# Designing a nanobody against an Mrr domain protein

The target is a type IV restriction endonuclease Mrr domain-containing protein from a Marinimicrobia bacterium, possibly just one domain of it. The binder is a 118-residue nanobody, numbered sequentially rather than by an antibody scheme.

Target: MINRLIKIDPRKIGLSPRSEILSNAKLQYYIVKDRKSRIIMKDGHQILHQANIIRRRIPGVVITLATSAPVCRKTEAFLGKNGINILSLADLLA

Starting nanobody: QVQLQESGGGLVQAGGSLRLSCAASAALSDFVFLGWYRQAPGKERAAAAAAYGESYTSAADSVKGRFTISRDNAKNTVYLQMNSLKPEDTAVYYCAAVLQYNPDEFYWGQGTQVTVSS

A model of the two together, with the target as the first chain:
């Protein structure tokens, strides 16, 4: 099966137009953070907020943070406890 | 490999209740996502209820207030309590899970039939 990613218009799901969201057009949505700076707890809270907006619109969706940045261990644990997976952006796009 | 096995389906009259069980072969804390999906005849599989991480749950609008997802970590089991059942709830119900740090792989159970008669 070919795993095809599409861009989601963030405005249609209640997110800022600056948000970058990819999907496999089914049950997997990816919040994309393509940057060098480490993902810290402030970012973790923002990502969870975005995830919950998506979850409200799309029941059963699974949210993954796809990032090129290192993620601090506390933030990694926080996201996992809130049901948000983490994947490197390179692995997602490979 | 994760194995998921549903049980508890059957025939029930409208207005009745049913509890589905999903036994997992791994600790429930290993999953970022545990959920119940259903597929009615001629329709696409759709989410009914979901648990994200340890405490966050949601339900589809069509079942909100009637279906509740819960878990028993000691038994590695996820439940779907279905109350006030309607004929429209007739479907095959599937348990699904996603492992922590493995976001592209959904594990699915075999499904259990729920039939709600008028």
């Amino acid at each position: 099966m070919i795993n095809r990613l599409i861009k989601i218009d963030p405005r249609k799901i209640g997110l800022s137009p600056r948000s970058e969201i990819l999907s496999n057009a089914k049950l997997q949505y990816y919040i994309v953070k393509d940057r060098k700076s480490r993902i810290i707890m402030k970012d973790g809270h923002q990502i969870l907020h975005q995830a919950n907006i998506i979850r409200r619109r799309i029941p059963g969706v699974v949210i993954t943070l796809a990032t090129s940045a290192p993620v601090c261990r506390k933030t990694e644990a926080f996201l996992g406890k809130n049901g948000i997976n983490i994947l490197s952006l390179a692995d997602l796009l490979a | 490999q994760v194995q998921l096995q549903e049980s508890g389906g059957g025939l029930v009259q409208a207005g009745g209740s049913l509890r589905l069980s999903c036994a997992a072969s791994a600790a429930l804390s290993d999953f970022v996502f545990l959920g119940w999906y259903r597929q009615a005849p001629g329709k696409e599989r759709a989410a009914a209820a979901a648990a994200y991480g340890e405490s966050y749950t949601s339900a589809a609008d069509s079942v909100k207030g009637r279906f509740t997802i819960s878990r028993d970590n000691a038994k590695n089991t996820v439940y779907l309590q279905m109350n006030s059942l309607k004929p429209e709830d007739t479907a095959v119900y599937y348990c699904a899970a996603v492992l922590q740090y493995n976001p592209d792989e959904f594990y699915w159970g075999q499904g259990t039939q729920v039939t709600v008669s008028s």

The site spans target strands (Gln28, Tyr30, Val62, Thr64, Asn85), helices (Asn52, Arg55, Arg56, Gly80 to Asn82) and loops (Leu27, Pro59 to Val61, Gly83). Every structure and binding outcome here is computed, not measured.

Each trial modifies the current lead, meaning the best design so far. Residues belong to the nanobody unless marked as the target's.

## Trial 1: p.Tyr56Met/p.Leu99Val

Problem: Tyr56 in CDR2 rests against target Asn52 and Arg55, while the backbone of Leu99 in CDR3 hydrogen-bonds to target Asn85. Does this variant at least match the starting design?

Solution: No, it is predicted to fall short. Met56 and Val99 keep those contacts, but Tyr52 slips off target Val61. Methionine may support CDR2 less well than a ring, though either replacement could be responsible.

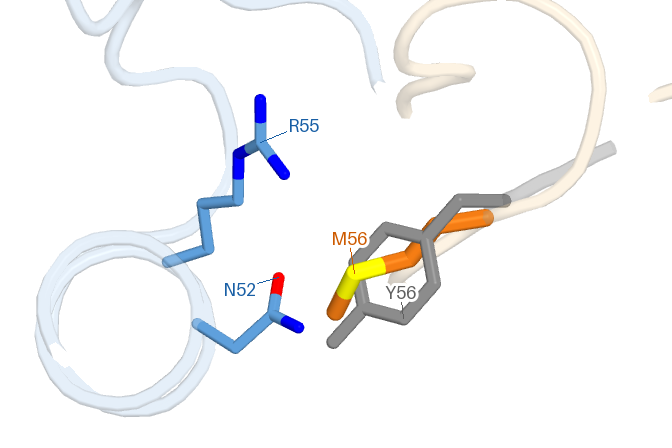
The p.Tyr56Met replacement beside target Asn52 and Arg55, with the old side chain gray, the new one orange and target residues blue. In every panel, a dashed line is a polar contact in that particular model; the text goes by what most predictions agree on, which may be fewer bonds.

## Trial 2: p.Tyr52Arg/p.Gly53Lys

Problem: In CDR2, Tyr52 packs against target Arg55 and Val61 and hydrogen-bonds to the target backbone at Gly60 and Val61. Gly53 grazes target Gly80 to Gly83. What's the verdict?

Solution: Unfavourable, with much weaker predicted binding and no reliable placement. Adding positive charges near target Arg55 and Lys81 plausibly causes repulsion.

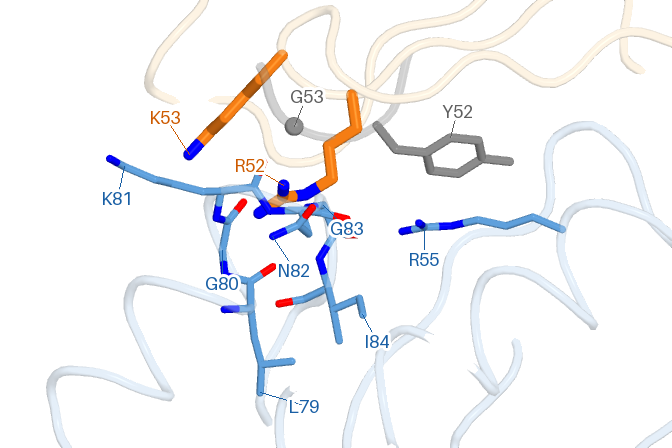
The p.Tyr52Arg/p.Gly53Lys variant laid onto the lead's pose, near target Arg55 and Leu79 to Ile84.

## Trial 3: p.Glu54Lys/p.Leu99Asn

Problem: Glu54 in CDR2 lies against target Lys81, their backbones hydrogen-bonded. Leu99 bonds through its backbone to target Asn85. Is this variant a stronger or weaker candidate?

Solution: Much weaker, the prediction suggests, and its position is uncertain. Placing lysine beside target Lys81 is a likely culprit, although Asn99 may contribute.

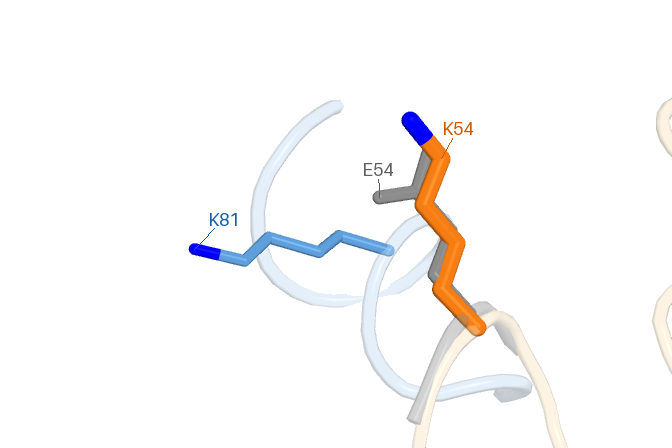
The p.Glu54Lys replacement beside target Lys81.

## Trial 4: p.Phe33Tyr

Problem: Phe33 in CDR1 sits on target Gly60 and Val62. Would tyrosine be expected to raise or lower binding?

Solution: Lower it, most likely by a lot. No dependable pose emerges. Tyrosine adds only a hydroxyl, which suggests this nonpolar patch has little room or no partner for one.

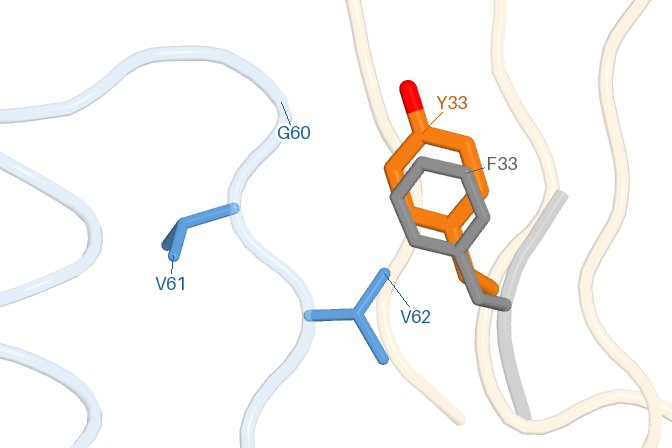
The p.Phe33Tyr replacement by target Gly60, Val61 and Val62.

## Trial 5: p.Tyr52Leu

Problem: Tyr52 combines packing against target Arg55 and Val61 with bonds to the target backbone. Does leucine strengthen or weaken the modelled complex?

Solution: It weakens it greatly, leaving the binding mode unresolved. Leucine is shorter and has no hydroxyl, so it probably cannot stand in as an anchor.

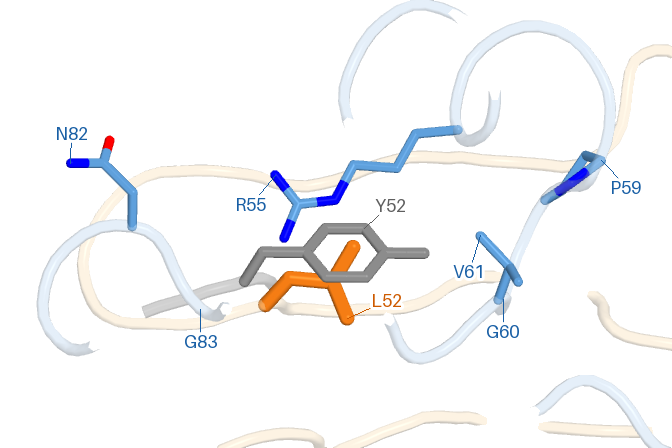
The p.Tyr52Leu replacement near target Arg55 and Pro59 to Val61.

## Trial 6: p.Ala50Val/p.Gly53Thr

Problem: In CDR2, Ala50 brushes target Gly60, and Gly53 skims target Gly80 to Gly83. Is enlarging both affinity-enhancing, affinity-reducing or neutral?

Solution: Affinity-reducing, by prediction. Val50 now presses on target Gly60 and Thr53 on target Asn82, but Tyr52 loses its hold on target Val61, and Glu54 its backbone bond to target Lys81. The added bulk may push CDR2 out of place.

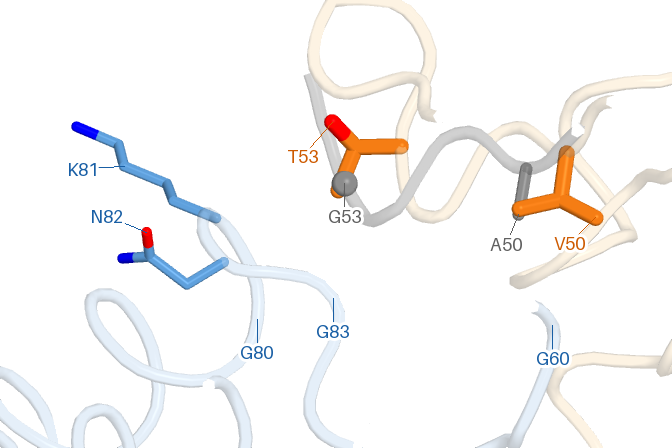
The p.Ala50Val/p.Gly53Thr replacements by target Gly60 and Gly80 to Gly83.

## Trial 7: p.Glu54Asp

Problem: Glu54 meets target Lys81 through packing and a backbone bond. Is a shorter acid at least as good?

Solution: Yes, it roughly matches the current lead in predicted binding, but is not carried forward. Asp54 keeps the same contacts, and framework Tyr37 gains packing against target Gly60. With the charge preserved, length seems to matter little.

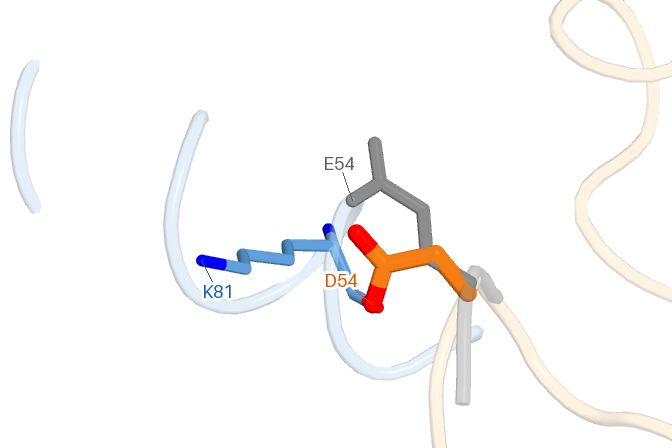
The p.Glu54Asp replacement next to target Lys81.

## Trial 8: p.Ser58Asn

Problem: Ser58 in CDR2 makes no lasting contact with the target. What's the verdict on asparagine?

Solution: Favourable: predicted binding improves, and this becomes the current lead. Asn58 hydrogen-bonds to the backbone of target Arg55 and nestles against target Pro59. The longer amide apparently spans a gap that serine cannot.

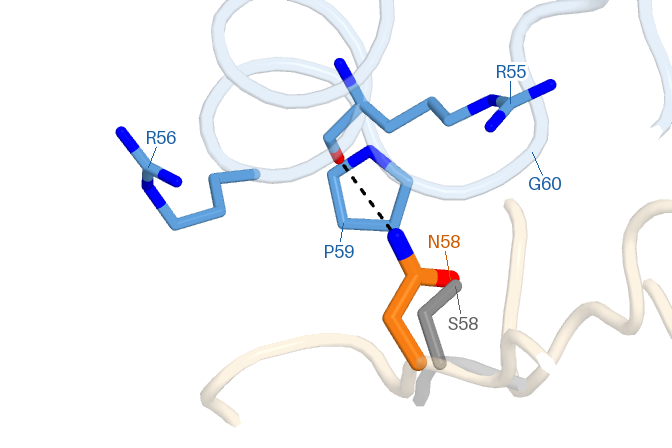
The p.Ser58Asn replacement near target Arg55, Arg56, Pro59 and Gly60.

## Trial 9: p.Tyr52Met

Problem: Tyr52 still lies against target Arg55 and bonds to the backbone of target Gly60 and Val61. Does methionine make a stronger or weaker candidate?

Solution: Weaker, the model suggests. Met52 packs against target Arg55 and Gly60, and Val32 picks up target Ile84, but the hydrogen bonds from position 52 disappear. Packing alone seems a poor substitute.

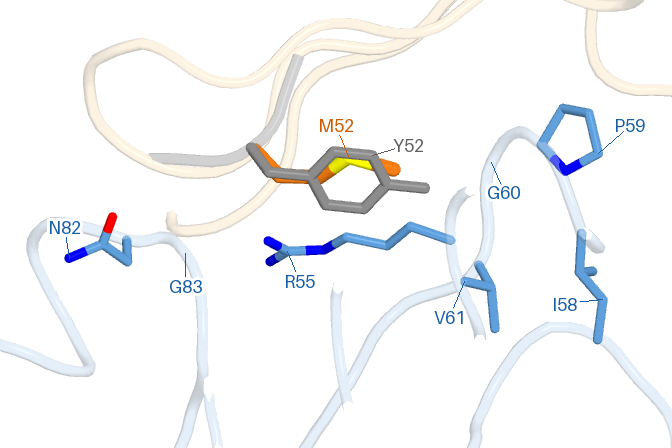
The p.Tyr52Met replacement near target Arg55 and Ile58 to Val61.

## Trial 10: p.Phe33Tyr

Problem: Phe33 covers target Gly60 and Val62. With Asn58 now present, should tyrosine raise or lower binding?

Solution: The prediction is again far lower. This time Tyr33 is placed against the same target residues, so the contacts don't explain the drop. Burying an unpartnered hydroxyl could account for both attempts.

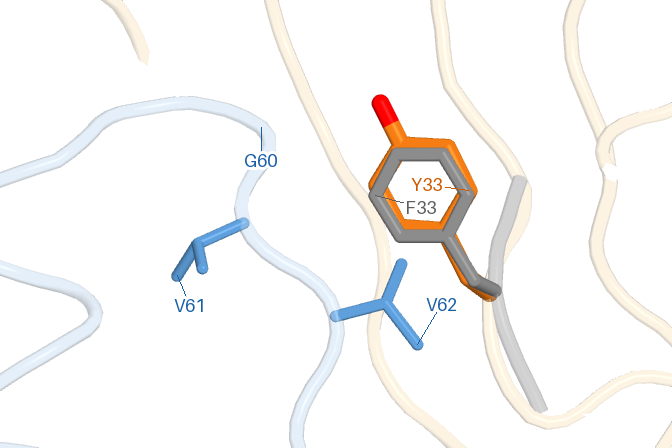
The p.Phe33Tyr replacement against target Gly60 to Val62.

## Trial 11: p.Val32Ile

Problem: Val32 in CDR1 rests on target Gly83 and Asn85. Does isoleucine strengthen or weaken the complex?

Solution: It strengthens the modelled complex and joins Asn58 in the current lead. Ile32 touches the same residues, while Tyr52 lets go of target Val61 and Tyr101 loses its hydrogen bond to target Glu76. The contacts don't explain the gain, though the extra carbon may give a snugger fit.

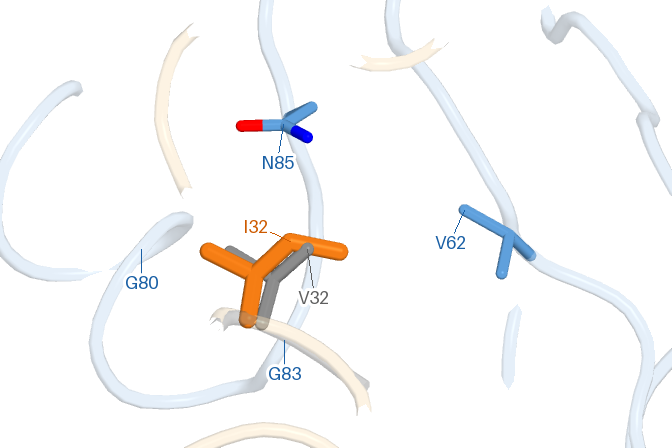
The p.Val32Ile replacement among target Val62, Gly80, Gly83 and Asn85.

## Trial 12: p.Tyr52Met

Problem: Tyr52 now packs against target Arg55 and bonds to the backbone of target Gly60. How should methionine be categorised in this setting?

Solution: As strongly affinity-reducing in the prediction. Met52 touches both residues without the hydrogen bond. Gains elsewhere (Ala60 with target Pro59, Tyr101 with target Asn85, Pro103 with target Leu87) apparently cannot offset losing the tyrosine.

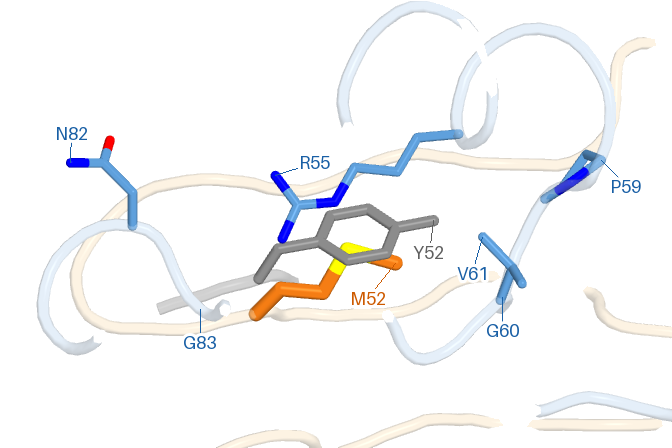
The p.Tyr52Met replacement beside target Arg55 and Pro59 to Val61.

## Trial 13: p.Glu54Leu

Problem: Glu54 still packs and pairs backbones with target Lys81. Does a leucine variant at least equal the current lead?

Solution: No, its predicted binding falls short, although Leu54 preserves both interactions. Since aspartate is tolerated, the likely loss is a general attraction between an acid and the target's lysine.

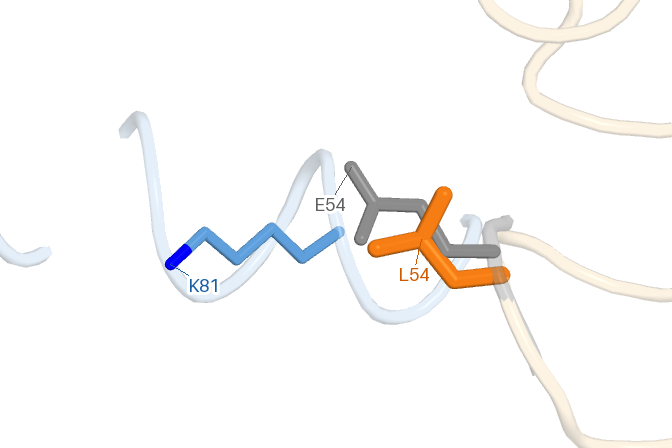
The p.Glu54Leu replacement alongside target Lys81.

## Trial 14: p.Tyr52Phe/p.Gly53Ile

Problem: Tyr52 engages target Arg55 and Gly60, while Gly53 lightly touches target Gly80 to Gly83. What's the verdict on this pair?

Solution: Very unfavourable for predicted binding, with no trustworthy pose. Phenylalanine lacks the bonding hydroxyl and isoleucine may crowd the loop, but their effects cannot be separated.

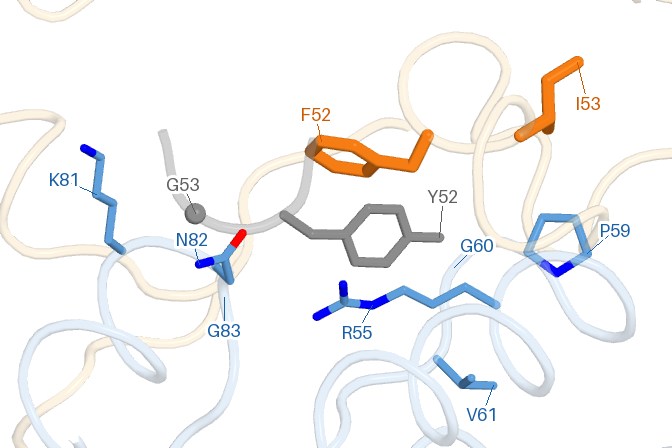
The p.Tyr52Phe/p.Gly53Ile variant laid onto the lead's pose, near target Arg55, Gly60 and Lys81 to Gly83.

## Trial 15: p.Tyr101His/p.Phe106Ile

Problem: In CDR3, Tyr101 now only grazes target Asn85, while Phe106 spans target Leu27, Gln28 and Val62. Is this a stronger or weaker candidate?

Solution: Far weaker, as modelled. His101 stays peripheral and Ile106 reaches only target Leu27, although Tyr52 regains its bond to target Val61. Losing the broad ring at 106 is the likelier cause, but is not tested alone.

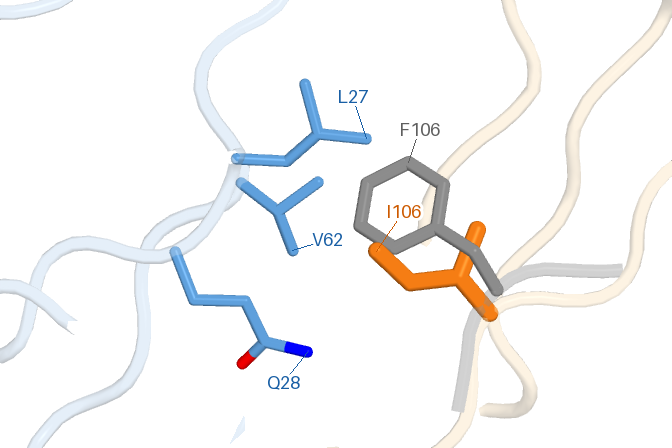
The p.Phe106Ile replacement by target Leu27, Gln28 and Val62.

## Trial 16: p.Phe33Arg/p.Gly53Asp

Problem: Phe33 lies over target Gly60 and Val62, and Gly53 borders target Gly80 to Gly83. Would charged residues here raise or lower binding?

Solution: They are expected to lower it sharply, and the nanobody cannot be placed reliably. Arginine probably suits the nonpolar patch badly, and aspartate may not fit where glycine does.

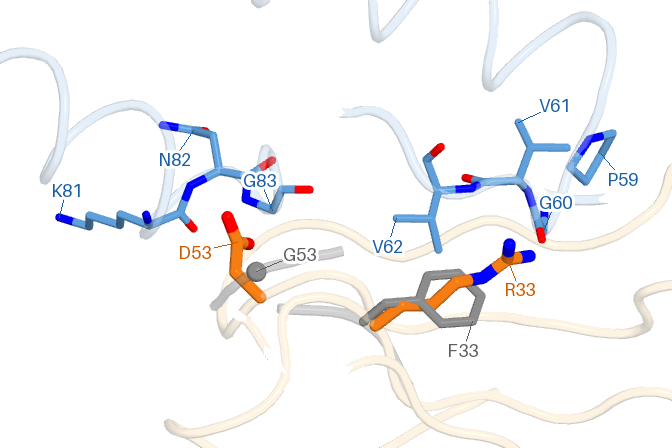
The p.Phe33Arg/p.Gly53Asp variant laid onto the lead's pose, near target Pro59 to Val62 and Lys81 to Gly83.

## Trial 17: p.Ile32Lys/p.Tyr52Glu

Problem: Ile32 contacts target Gly83 and Asn85, while Tyr52 holds target Arg55 and Gly60. Does this pair strengthen or weaken the complex?

Solution: It severely weakens the predicted complex, which has no convincing arrangement. Both replacements put charge at packed positions, where shedding water is likely costly, even with target Arg55 near the glutamate.

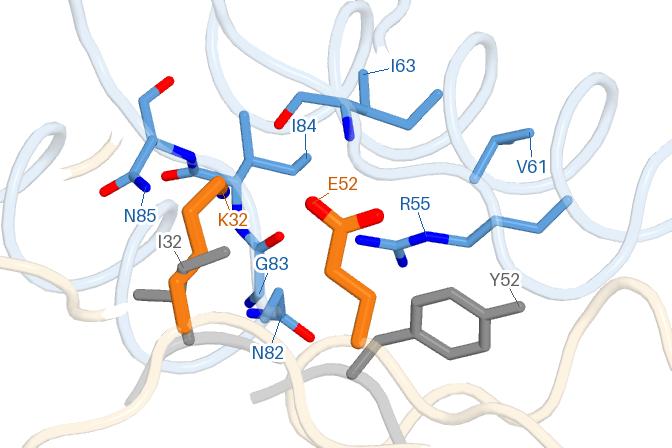
The p.Ile32Lys/p.Tyr52Glu variant laid onto the lead's pose, near target Arg55, Val61 and Asn82 to Asn85.

## Trial 18: p.Ile32Met/p.Tyr101Phe

Problem: Ile32 sits against target Gly83 and Asn85, and Tyr101 brushes the latter. Is this pair affinity-enhancing, affinity-reducing or neutral?

Solution: Markedly affinity-reducing, by computation. Met32 also reaches target Gly80, Phe101 stays marginal, and Tyr52 recovers target Val61, but Leu99 loses its backbone bond to target Asn85. The longer methionine might disturb CDR3, though neither replacement is isolated.

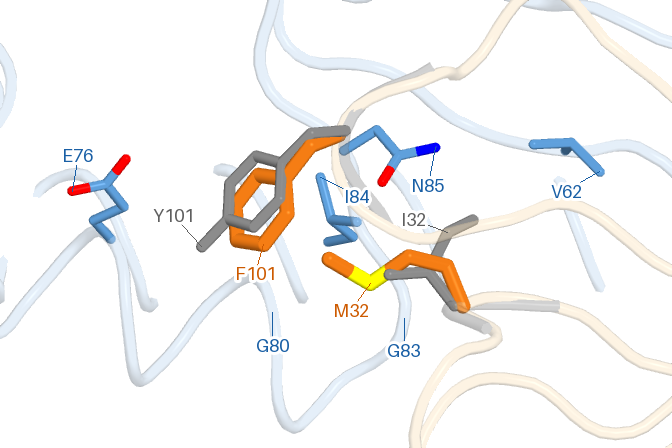
The p.Ile32Met/p.Tyr101Phe replacements around target Glu76, Gly80, Gly83 and Asn85.

## Trial 19: p.Leu99Arg/p.Tyr101Gly

Problem: Leu99 bonds through its backbone to target Asn85, which Tyr101 scarcely reaches. Does this variant at least match the current lead?

Solution: Yes, it is predicted to surpass it, and both replacements are kept. Arg99 retains the backbone bond and Gly101 makes its own to target Asn85. Glycine may let the loop settle closer, and arginine may favor nearby target Glu76, though no salt bridge is seen. Neither can take sole credit.

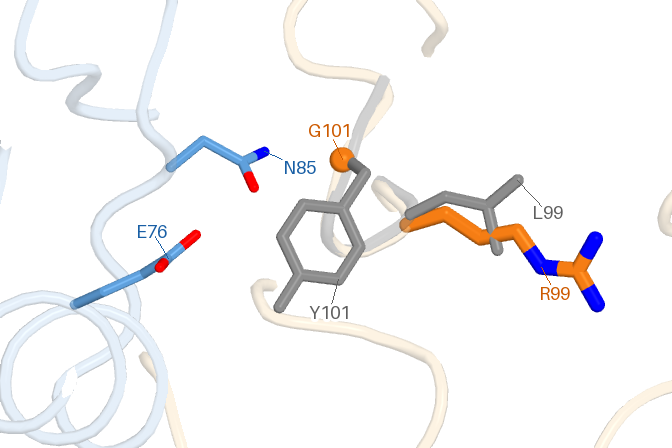
The p.Leu99Arg/p.Tyr101Gly replacements near target Glu76 and Asn85.

## The resulting design

The best design carries p.Val32Ile/p.Ser58Asn/p.Leu99Arg/p.Tyr101Gly. Its predicted binding is far better than the starting design's, and its interface is modelled with confidence.

Final nanobody: QVQLQESGGGLVQAGGSLRLSCAASAALSDFIFLGWYRQAPGKERAAAAAAYGESYTNAADSVKGRFTISRDNAKNTVYLQMNSLKPEDTAVYYCAAVRQGNPDEFYWGQGTQVTVSS

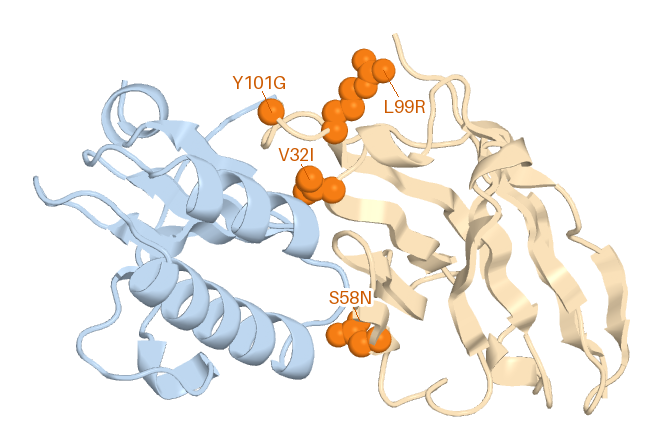
The whole final complex, with the target pale blue, the nanobody pale orange and side chains that differ from the start as orange spheres.

## What this target wants

The predictions favor an aromatic core: Phe33 over target Gly60 and Val62, Tyr52 against target Arg55 and bonded to the Gly60 backbone, and probably Phe106 across target Leu27 and Val62. Around it, they favor isoleucine at 32, an acid at 54 beside target Lys81, and asparagine at 58 to reach the backbone of target Arg55.

In CDR3, the modelled grip on target Asn85 comes from backbone bonds, with Arg99 and Gly101 favored as a pair. Tyr37, Val98, Pro103, Asp104 and Trp108 also contact the target, but are never varied.

The predictions argue against a hydroxyl at 33, replacing Tyr52 and putting charges at the core positions. Gly53 looks best left small, although it is only ever changed alongside another residue. Extra contacts alone are a poor guide, since several variants gain them and still lose predicted binding.